# Fitting a Helical Minibinder to Phenylalanine Ammonia Lyase

The target was a sequence designated as phenylalanine ammonia lyase from Rhodotorula, possibly a single domain of the protein.

Target sequence: MQRAIPVPLPRLLSLLPRNGLGASVYESRWAGKGLPVPTTAAPSSNETCRWDVKKVKLHTDNGKIRARAYGVLHWKGKRITPQDKEYEPIRGGYKYLWQSAVPPQVLIERAQAAAKSREAAPSPAEEAEA

The starting design was a minibinder of 83 residues: HLKKEIRKSKKDIYKMMNTIMDKKRDLTNLKIRYRRAVAAGKAGSSRGRMLKWQITMMKASIEADTIMLKDMINHYKRLLAMQ

Modelled complex:
């Protein structure tokens, strides 16, 4: 529907549900160089170049975004982040432009659908009389 | 272990509440910046278009996080009922 616009990583994460926790992201220049990057249909394909975001510390102060993001780097089907680490700092977040494997709008739509599917009957306890 | 899950669920709820609050503040700042671009006749510029896109996405992101918060609260209530 709407074209994804490449942005610095802190801004991208701020636009994602849960500040990007659990998202797969990549540098836009990787796609521009013809490297295999994830697609919306296969956001965690083993054959791609991507970071899988595992932890985010994001803070907004007077319109400036500060983010420390941590993840696991995969490169053409190989995990680059050492096996003995759960994650490592994502590098280049402020230098380069980034995109998510699943566009923010799609992730939001999926979150809405998941919430609807998992809907336990809302408790009417907060309304004793109607 | 149930007590541990209850504490984690409560902590996650407060983290999400803080996330939503921070996003609402950022949205206000984005809107201010966009209004300044409009006043300068630069709404159609690359920066102006970027700001408009970010505002649209941030509004939707807040909505998604709010829905998730509601689900997290319902999950927490279910955990308390199991005690």
């Amino acid at each position: 529907m709407q074209r994804a616009i490449p942005v610095p990583l802190p801004r991208l994460l701020s636009l994602l549900p849960r500040n990007g926790l659990g998202a797969s992201v990549y540098e836009s220049r990787w796609a521009g160089k013809g490297l295999p990057v994830p697609t919306t249909a296969a956001p965690s394909s083993n054959e791609t170049c991507r970071w899988d975001v595992k932890k985010v510390k994001l803070h907004t102060d007077n319109g400036k975004i500060r983010a420390r993001a941590y993840g696991v780097l995969h490169w053409k089907g190989k995990r680059i982040t050492p096996q003995d680490k759960e994650y490592e700092p994502i590098r280049g977040g402020y230098k380069y432009l980034w995109q998510s494997a699943v566009p923010p709008q799609v992730l939001i739509e999926r979150a809405q659908a998941a919430a609807k599917s998992r809907e336990a009957a809302p408790s009417p306890a907060e309304e004793a009389e109607a | 272990h149930l007590k541990k899950e209850i504490r984690k669920s409560k902590k996650d709820i407060y983290k999400m509440m803080n996330t939503i609050m921070d996003k609402k503040r950022d949205l206000t700042n984005l809107k201010i910046r966009y209004r300044r671009a409009v006043a300068a006749g630069k709404a159609g510029s690359s920066r102006g278009r970027m700001l408009k896109w970010q505002i649209t996405m941030m509004k939707a992101s807040i909505e998604a996080d709010t829905i998730m918060l509601k689900d997290m609260i319902n999950h927490y209530k279910r955990l308390l009922a199991m005690q």

The site brought together two main stretches of the target. Near the N terminus, nonpolar I5, V7, L15 and P17 lay among positively charged R11 and R18, while a later helix presented P104, I108, Q112, A115 and R118. The binder met this surface mostly with its second helix. All structures and binding effects described here were predicted by computation, not measured in a laboratory.

## Trial 1: Position 63

The first edit was E to K at position 63, in the binder's second helix, where the glutamate hydrogen-bonded to target Q112. The variant showed parity in predicted affinity with the starting design, which remained the running best. The lysine only grazed Q112, suggesting that neither the hydrogen bond nor the negative charge mattered much.

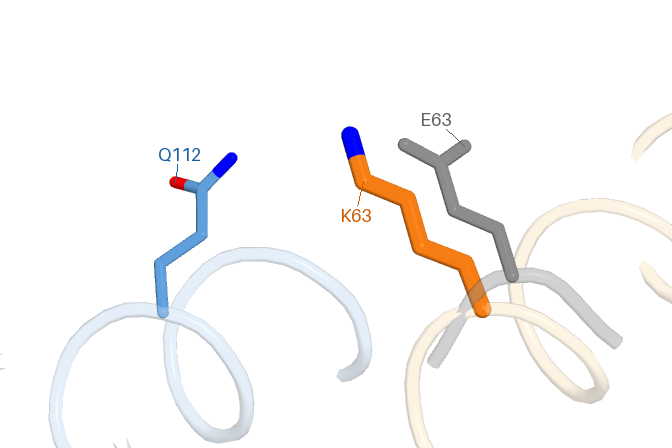
E to K at position 63 beside target Q112, with the old side chain gray, the new one orange and target residues blue. Only one of the repeated predictions is pictured each time, with dashes for its possible hydrogen bonds; the description keeps to bonds found in a majority of the models.

## Trial 2: Positions 19 and 63

This trial paired T to Y at position 19, in the first helix, with E to D at position 63. The threonine had brushed target N19, and the glutamate had bonded to target Q112. With both edits in place, predicted binding was weaker than for the running best.

The tyrosine only skimmed target N19 and V56, and the aspartate made no lasting contact. Binder I67 gained packing on target A115, while binder D71 lost its packing on target R118. Since position 63 had accepted lysine, the tyrosine was a plausible cause, but neither edit was tested alone.

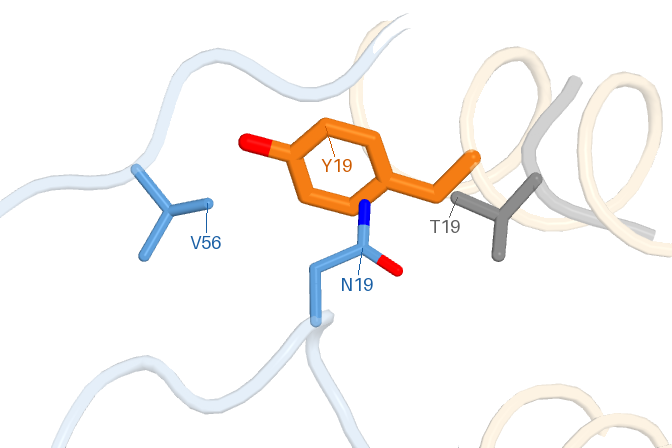
T to Y at position 19, with target N19 and V56.

## Trial 3: Position 33

The edit R to Q at position 33 replaced a first-helix arginine that hydrogen-bonded to the backbone of target G63 and lay near the like charge of target R11. The variant's predicted affinity probably stayed level with the running best. The glutamine had no consistent partner, so relief from repulsion may have offset the lost bond, or both may have been minor.

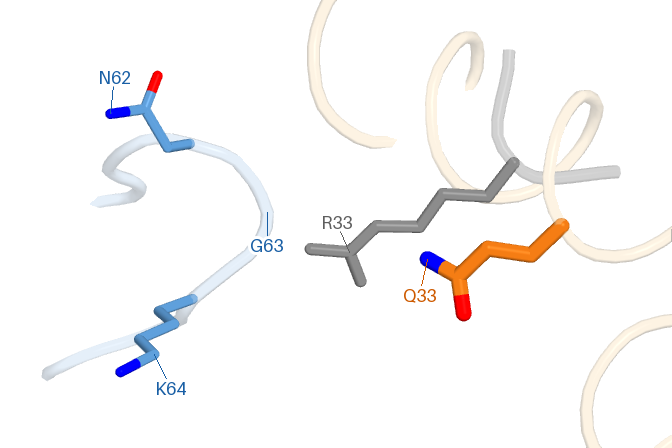
R to Q at position 33, with target N62, G63 and K64.

## Trial 4: Position 33

Next came R to K at position 33, again replacing the arginine that bonded to target G63. The result was parity in predicted affinity with the running best. The lysine kept the positive charge but scarcely reached G63. Together with the glutamine result, this suggested that the backbone bond was dispensable, whether or not the charge remained.

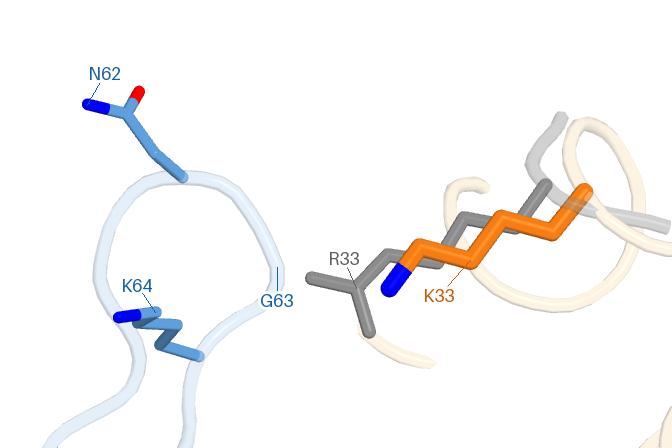
R to K at position 33, with target N62, G63 and K64.

## Trial 5: Position 57

The edit M to H at position 57 changed a second-helix residue resting against target L15 and P104. With histidine in place, modelled binding was about the same as for the running best. The ring met the same residues, apparently covering this nonpolar patch adequately despite its greater polarity. The edit was not carried forward.

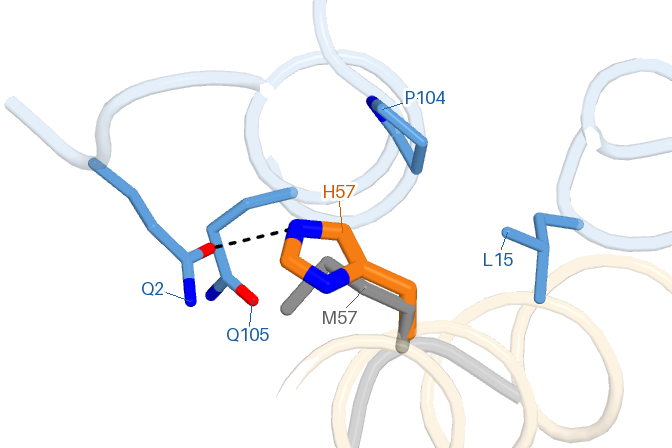
M to H at position 57, with target Q2, L15, P104 and Q105.

## Trial 6: Position 54

One helical turn away, Q to H at position 54 replaced a glutamine lying against target R11. The variant's predicted affinity probably sank far below the running best.

The histidine contacted target V7 as well as R11, while distant binder D71 stopped packing against target R118. These contacts did not readily explain so large a loss. A rigid, polar ring may have fitted this spot less well than a flexible chain.

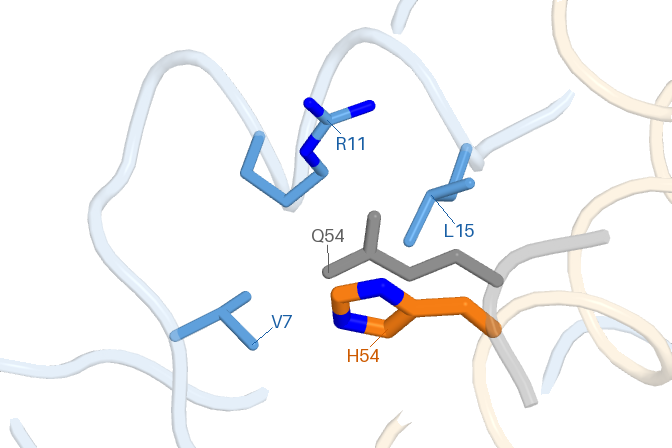
Q to H at position 54, with target V7, R11 and L15.

## Trial 7: Position 63

The edit E to P at position 63 removed the glutamate bonded to target Q112. The variant came out at parity with the running best in predicted affinity. The proline made only glancing contact with Q112, and binder S61 lost its packing against target L15. Proline lacks the backbone hydrogen that a helix normally uses, so its tolerance here should not be generalized to other helices.

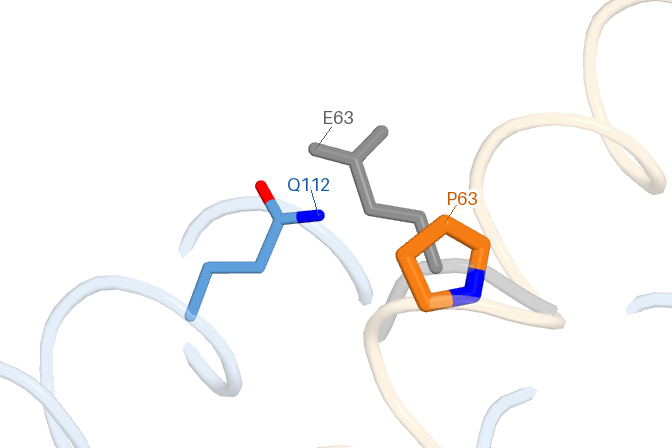
E to P at position 63, with target Q112.

## Trial 8: Positions 30 and 67

This trial combined L to E at position 30, in the first helix, with I to Y at position 67, in the second. The leucine had grazed target R11, and the isoleucine had leaned on target Q112. With these edits in place, computed binding was weaker than for the running best.

The glutamate formed a salt bridge with R11, and the tyrosine settled against target A115 instead of Q112. An exposed ion pair often barely repays the cost of shedding water, and the larger ring may have fitted poorly. Either edit could have been responsible.

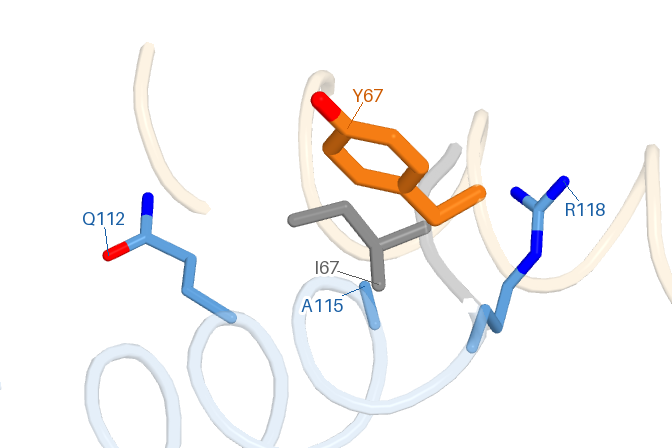
I to Y at position 67, with target Q112, A115 and R118.

## Trial 9: Positions 30 and 71

The edits were L to D at position 30 and D to E at position 71. The leucine had brushed target R11, while the second-helix aspartate had packed against target A115 and R118 and formed a salt bridge with the latter. The variant's predicted affinity probably fell far below the running best.

Binder D30 hardly reached R11, and binder E71 still lay against R118 but lost both the salt bridge and the A115 contact. An extra methylene group may have misplaced the carboxylate, although the new charge at position 30 could also have contributed.

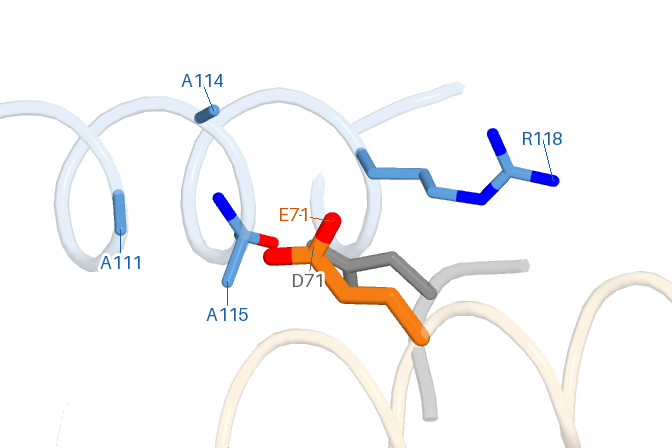
D to E at position 71, with target A111, A114, A115 and R118.

## Trial 10: Positions 61 and 65

In the middle of the second helix, S to M at position 61 accompanied D to Y at position 65. The serine had touched target L15 and hydrogen-bonded to the backbone of target L15 and L16. The aspartate had rested on target P17 and bonded to the backbone of target R18. The variant showed a large loss in predicted affinity against the running best.

No reliable bound arrangement emerged, so the new contacts were unknown. Bulky replacements probably removed the backbone bonds and obstructed the close approach of the helix, though their separate effects could not be resolved.

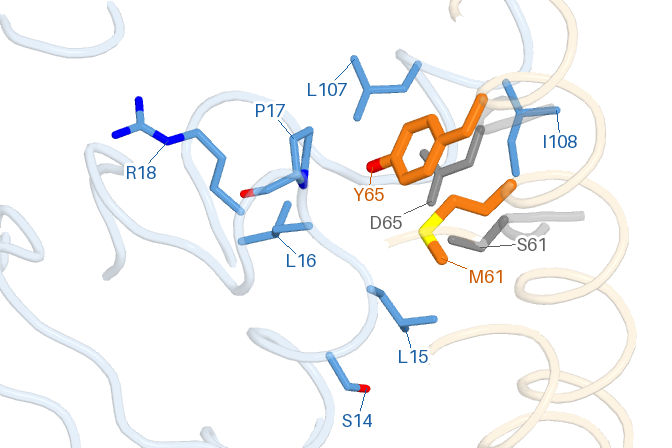
S to M at position 61 and D to Y at position 65, with target S14 through R18, L107 and I108.

## Trial 11: Positions 30 and 53

Here L to E at position 30 joined W to A at position 53. The leucine had skimmed target R11, and the second-helix tryptophan had spread across target Q2, A4, I5 and L15. With this pair in place, predicted binding was weaker than for the running best.

The glutamate again formed a salt bridge with R11, but the alanine reached only I5. Binder M50 and S61 also lost packing against target V7 and L15, respectively. Reduced nonpolar coverage was a likely cause, although the glutamate could not be ruled out.

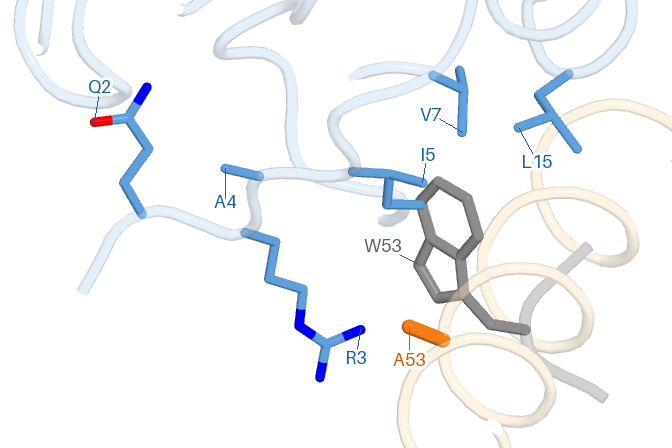
W to A at position 53, with target Q2 through I5, V7 and L15.

## Trial 12: Position 25

The edit R to I at position 25 changed a first-helix residue that had no persistent contact with the target. The variant's predicted affinity probably rose above that of the starting design, and it became the running best.

The isoleucine made no regular contact either, and binder S61 lost its packing on target L15, so the contacts did not explain the gain. An indirect effect on the binder's own helices was possible. Later trials carried I25 and began from this design's somewhat shifted contacts.

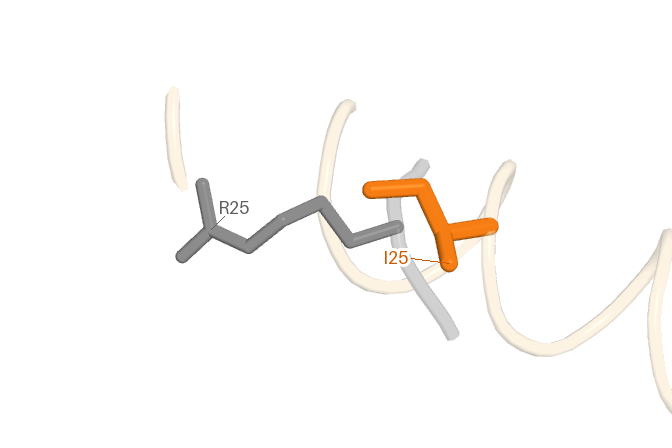
R to I at position 25, with no target residue near enough to be drawn.

## Trial 13: Positions 16 and 54

This trial combined M to I at position 16 with Q to R at position 54. In the running best, the first-helix methionine grazed target R18, while the glutamine lay against target R11 and L15 and hydrogen-bonded to R11. The variant showed a loss in predicted affinity.

The isoleucine still only brushed R18. The arginine kept the packing but brought a positive charge beside R11, whose salt bridge with binder D26 disappeared. Farther away, target R118 gained a hydrogen bond from binder H75 and a like-charged neighbor in binder R78. Repulsion at R11 was a plausible cause, though not an isolated one.

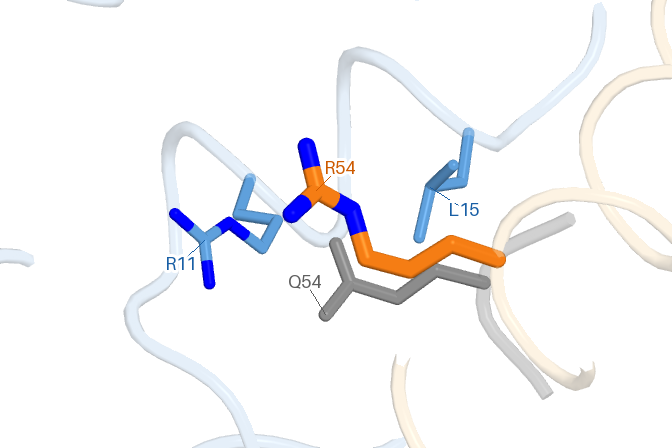
Q to R at position 54, with target R11 and L15.

## Trial 14: Positions 53 and 63

The edits were W to V at position 53 and E to W at position 63. The original tryptophan had covered target A4, I5, V7 and L15, and the glutamate had rested against target I108. With both in place, modelled binding was far weaker than for the running best.

The variant could not be placed on the target with any certainty. Both trials that removed binder W53 had fared poorly, suggesting that its broad ring mattered, but each included another edit, and a bulky residue at position 63 might also have interfered.

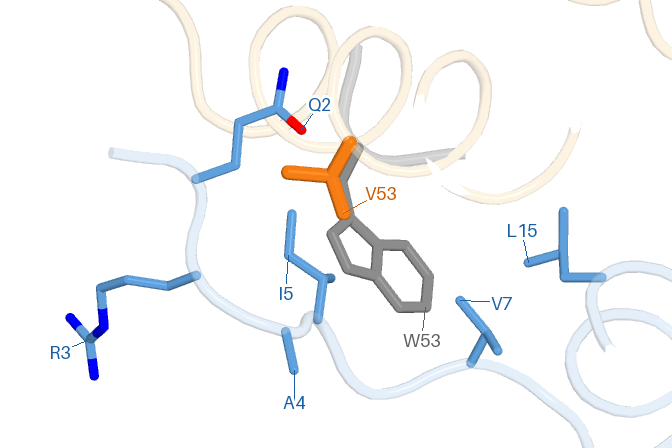
W to V at position 53, with the variant laid onto the earlier design's pose beside target Q2 through I5, V7 and L15.

## Trial 15: Positions 54 and 68

In the second helix, Q to M at position 54 accompanied M to I at position 68. The glutamine had bonded to target R11 and packed against it and target L15, while the methionine had lain against target R18. The variant's predicted affinity probably climbed above the running best, and both edits were carried forward.

Binder M54 kept the packing without the hydrogen bond, and binder I68 stayed against R18. Binder D71 gained contact with target A115, while binder M50 lost target V7. Methionine may have suited the nonpolar surface formed by L15 and the hydrocarbon stem of R11, but the credit belonged to the pair.

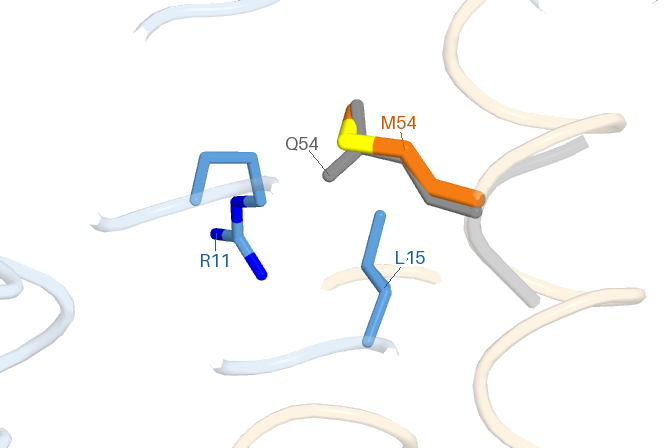
Q to M at position 54, with target R11 and L15.

## Trial 16: Positions 49 and 68

This trial paired R to F at position 49 with I to L at position 68, both in the second helix. The arginine had lightly touched target I5, and the isoleucine had pressed against target R18. The outcome was a loss in predicted affinity relative to the running best.

The phenylalanine found no stable partner, while the leucine retained R18. Binder D26 gained contact with target T60, but binder T56 and A60 lost target P104, and binder S61 lost packing on target L16. This suggested a shift in the seating of the helix, which either edit might have caused.

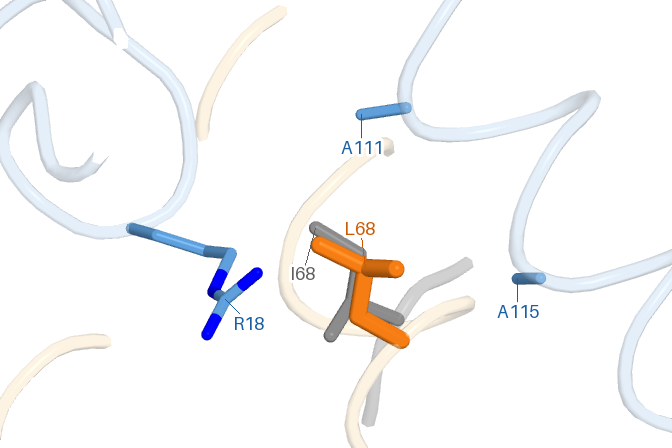
I to L at position 68, with target R18, A111 and A115.

## Trial 17: Positions 54 and 71

The edits were M to F at position 54 and D to E at position 71. The methionine had lain across target R11 and L15, and the aspartate had met target A115 and formed a salt bridge with target R118. With these in place, computed binding was weaker than for the running best.

The phenylalanine added target V7 to its contacts, but the glutamate scarcely reached R118. Binder I67 gained target A115, while packing on target L16, P104 and I108 diminished. The result echoed both the earlier ring at position 54 and the earlier broken salt bridge, so either could have contributed.

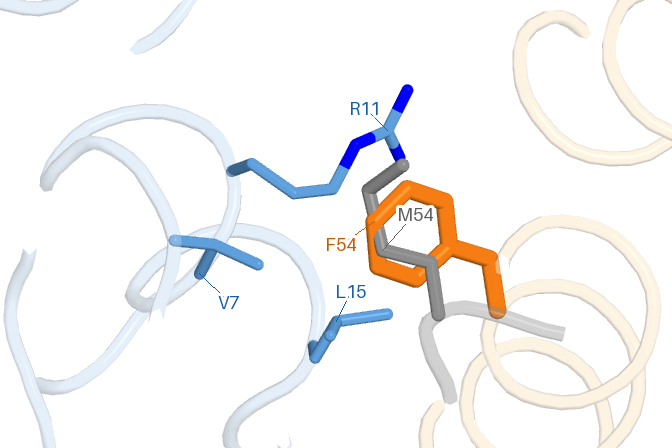
M to F at position 54, with target V7, R11 and L15.

## Trial 18: Position 54

The edit M to G at position 54 removed the side chain lying against target R11 and L15. The variant's predicted affinity probably dropped far below the running best.

The glycine only grazed L15, and binder D71 lost contact with target A115. As a lone edit, this showed how strongly the prediction depended on position 54. Glycine likely left a gap at the interface and may also have loosened the helix.

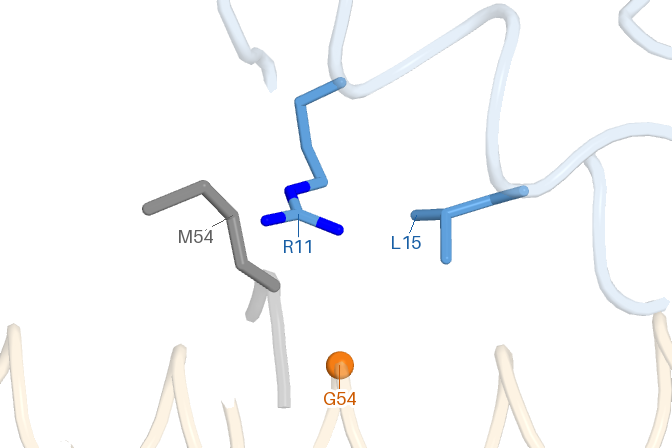
M to G at position 54, with target R11 and L15.

## The final design and the target's preferences

The overall best design came from trial 15 and carried R to I at position 25, Q to M at position 54 and M to I at position 68. Its predicted binding was far better than that of the starting design, and its interface was modelled with confidence.

Final sequence: HLKKEIRKSKKDIYKMMNTIMDKKIDLTNLKIRYRRAVAAGKAGSSRGRMLKWMITMMKASIEADTIILKDMINHYKRLLAMQ

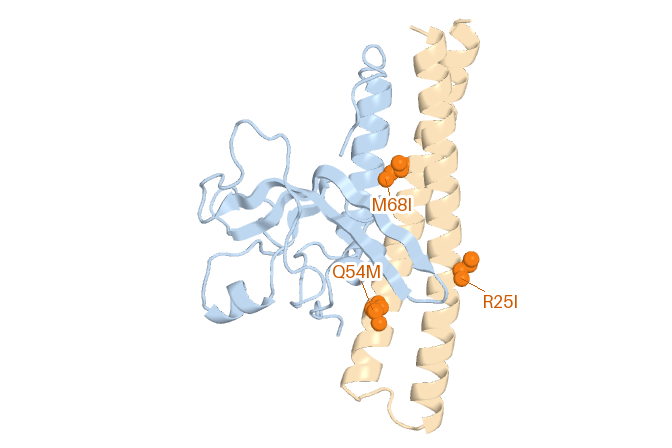
The whole final complex, with the target pale blue, the binder pale orange and side chains that differ from the start as orange spheres.

The predictions favored a largely nonpolar helix face around target L15, built from binder W53, M54, M57 and M58. Position 53 appeared to need a broad aromatic side chain. Position 54 did best with a flexible, uncharged chain, while variants carrying a ring, a positive charge or glycine there all fared worse.

Farther along the binder, the favored design kept small polar S61 and D65 bonded to the target backbone, branched I68 against target R18, and short, acidic D71 paired with target R118. Bulk at positions 61 and 65 and a longer acid at position 71 looked best avoided, though the evidence came from paired edits. An added salt bridge from position 30 never accompanied a predicted gain. Binder positions 33, 57 and 63 tolerated the single edits tried, and isoleucine was favored over arginine at position 25 for reasons the interface did not reveal.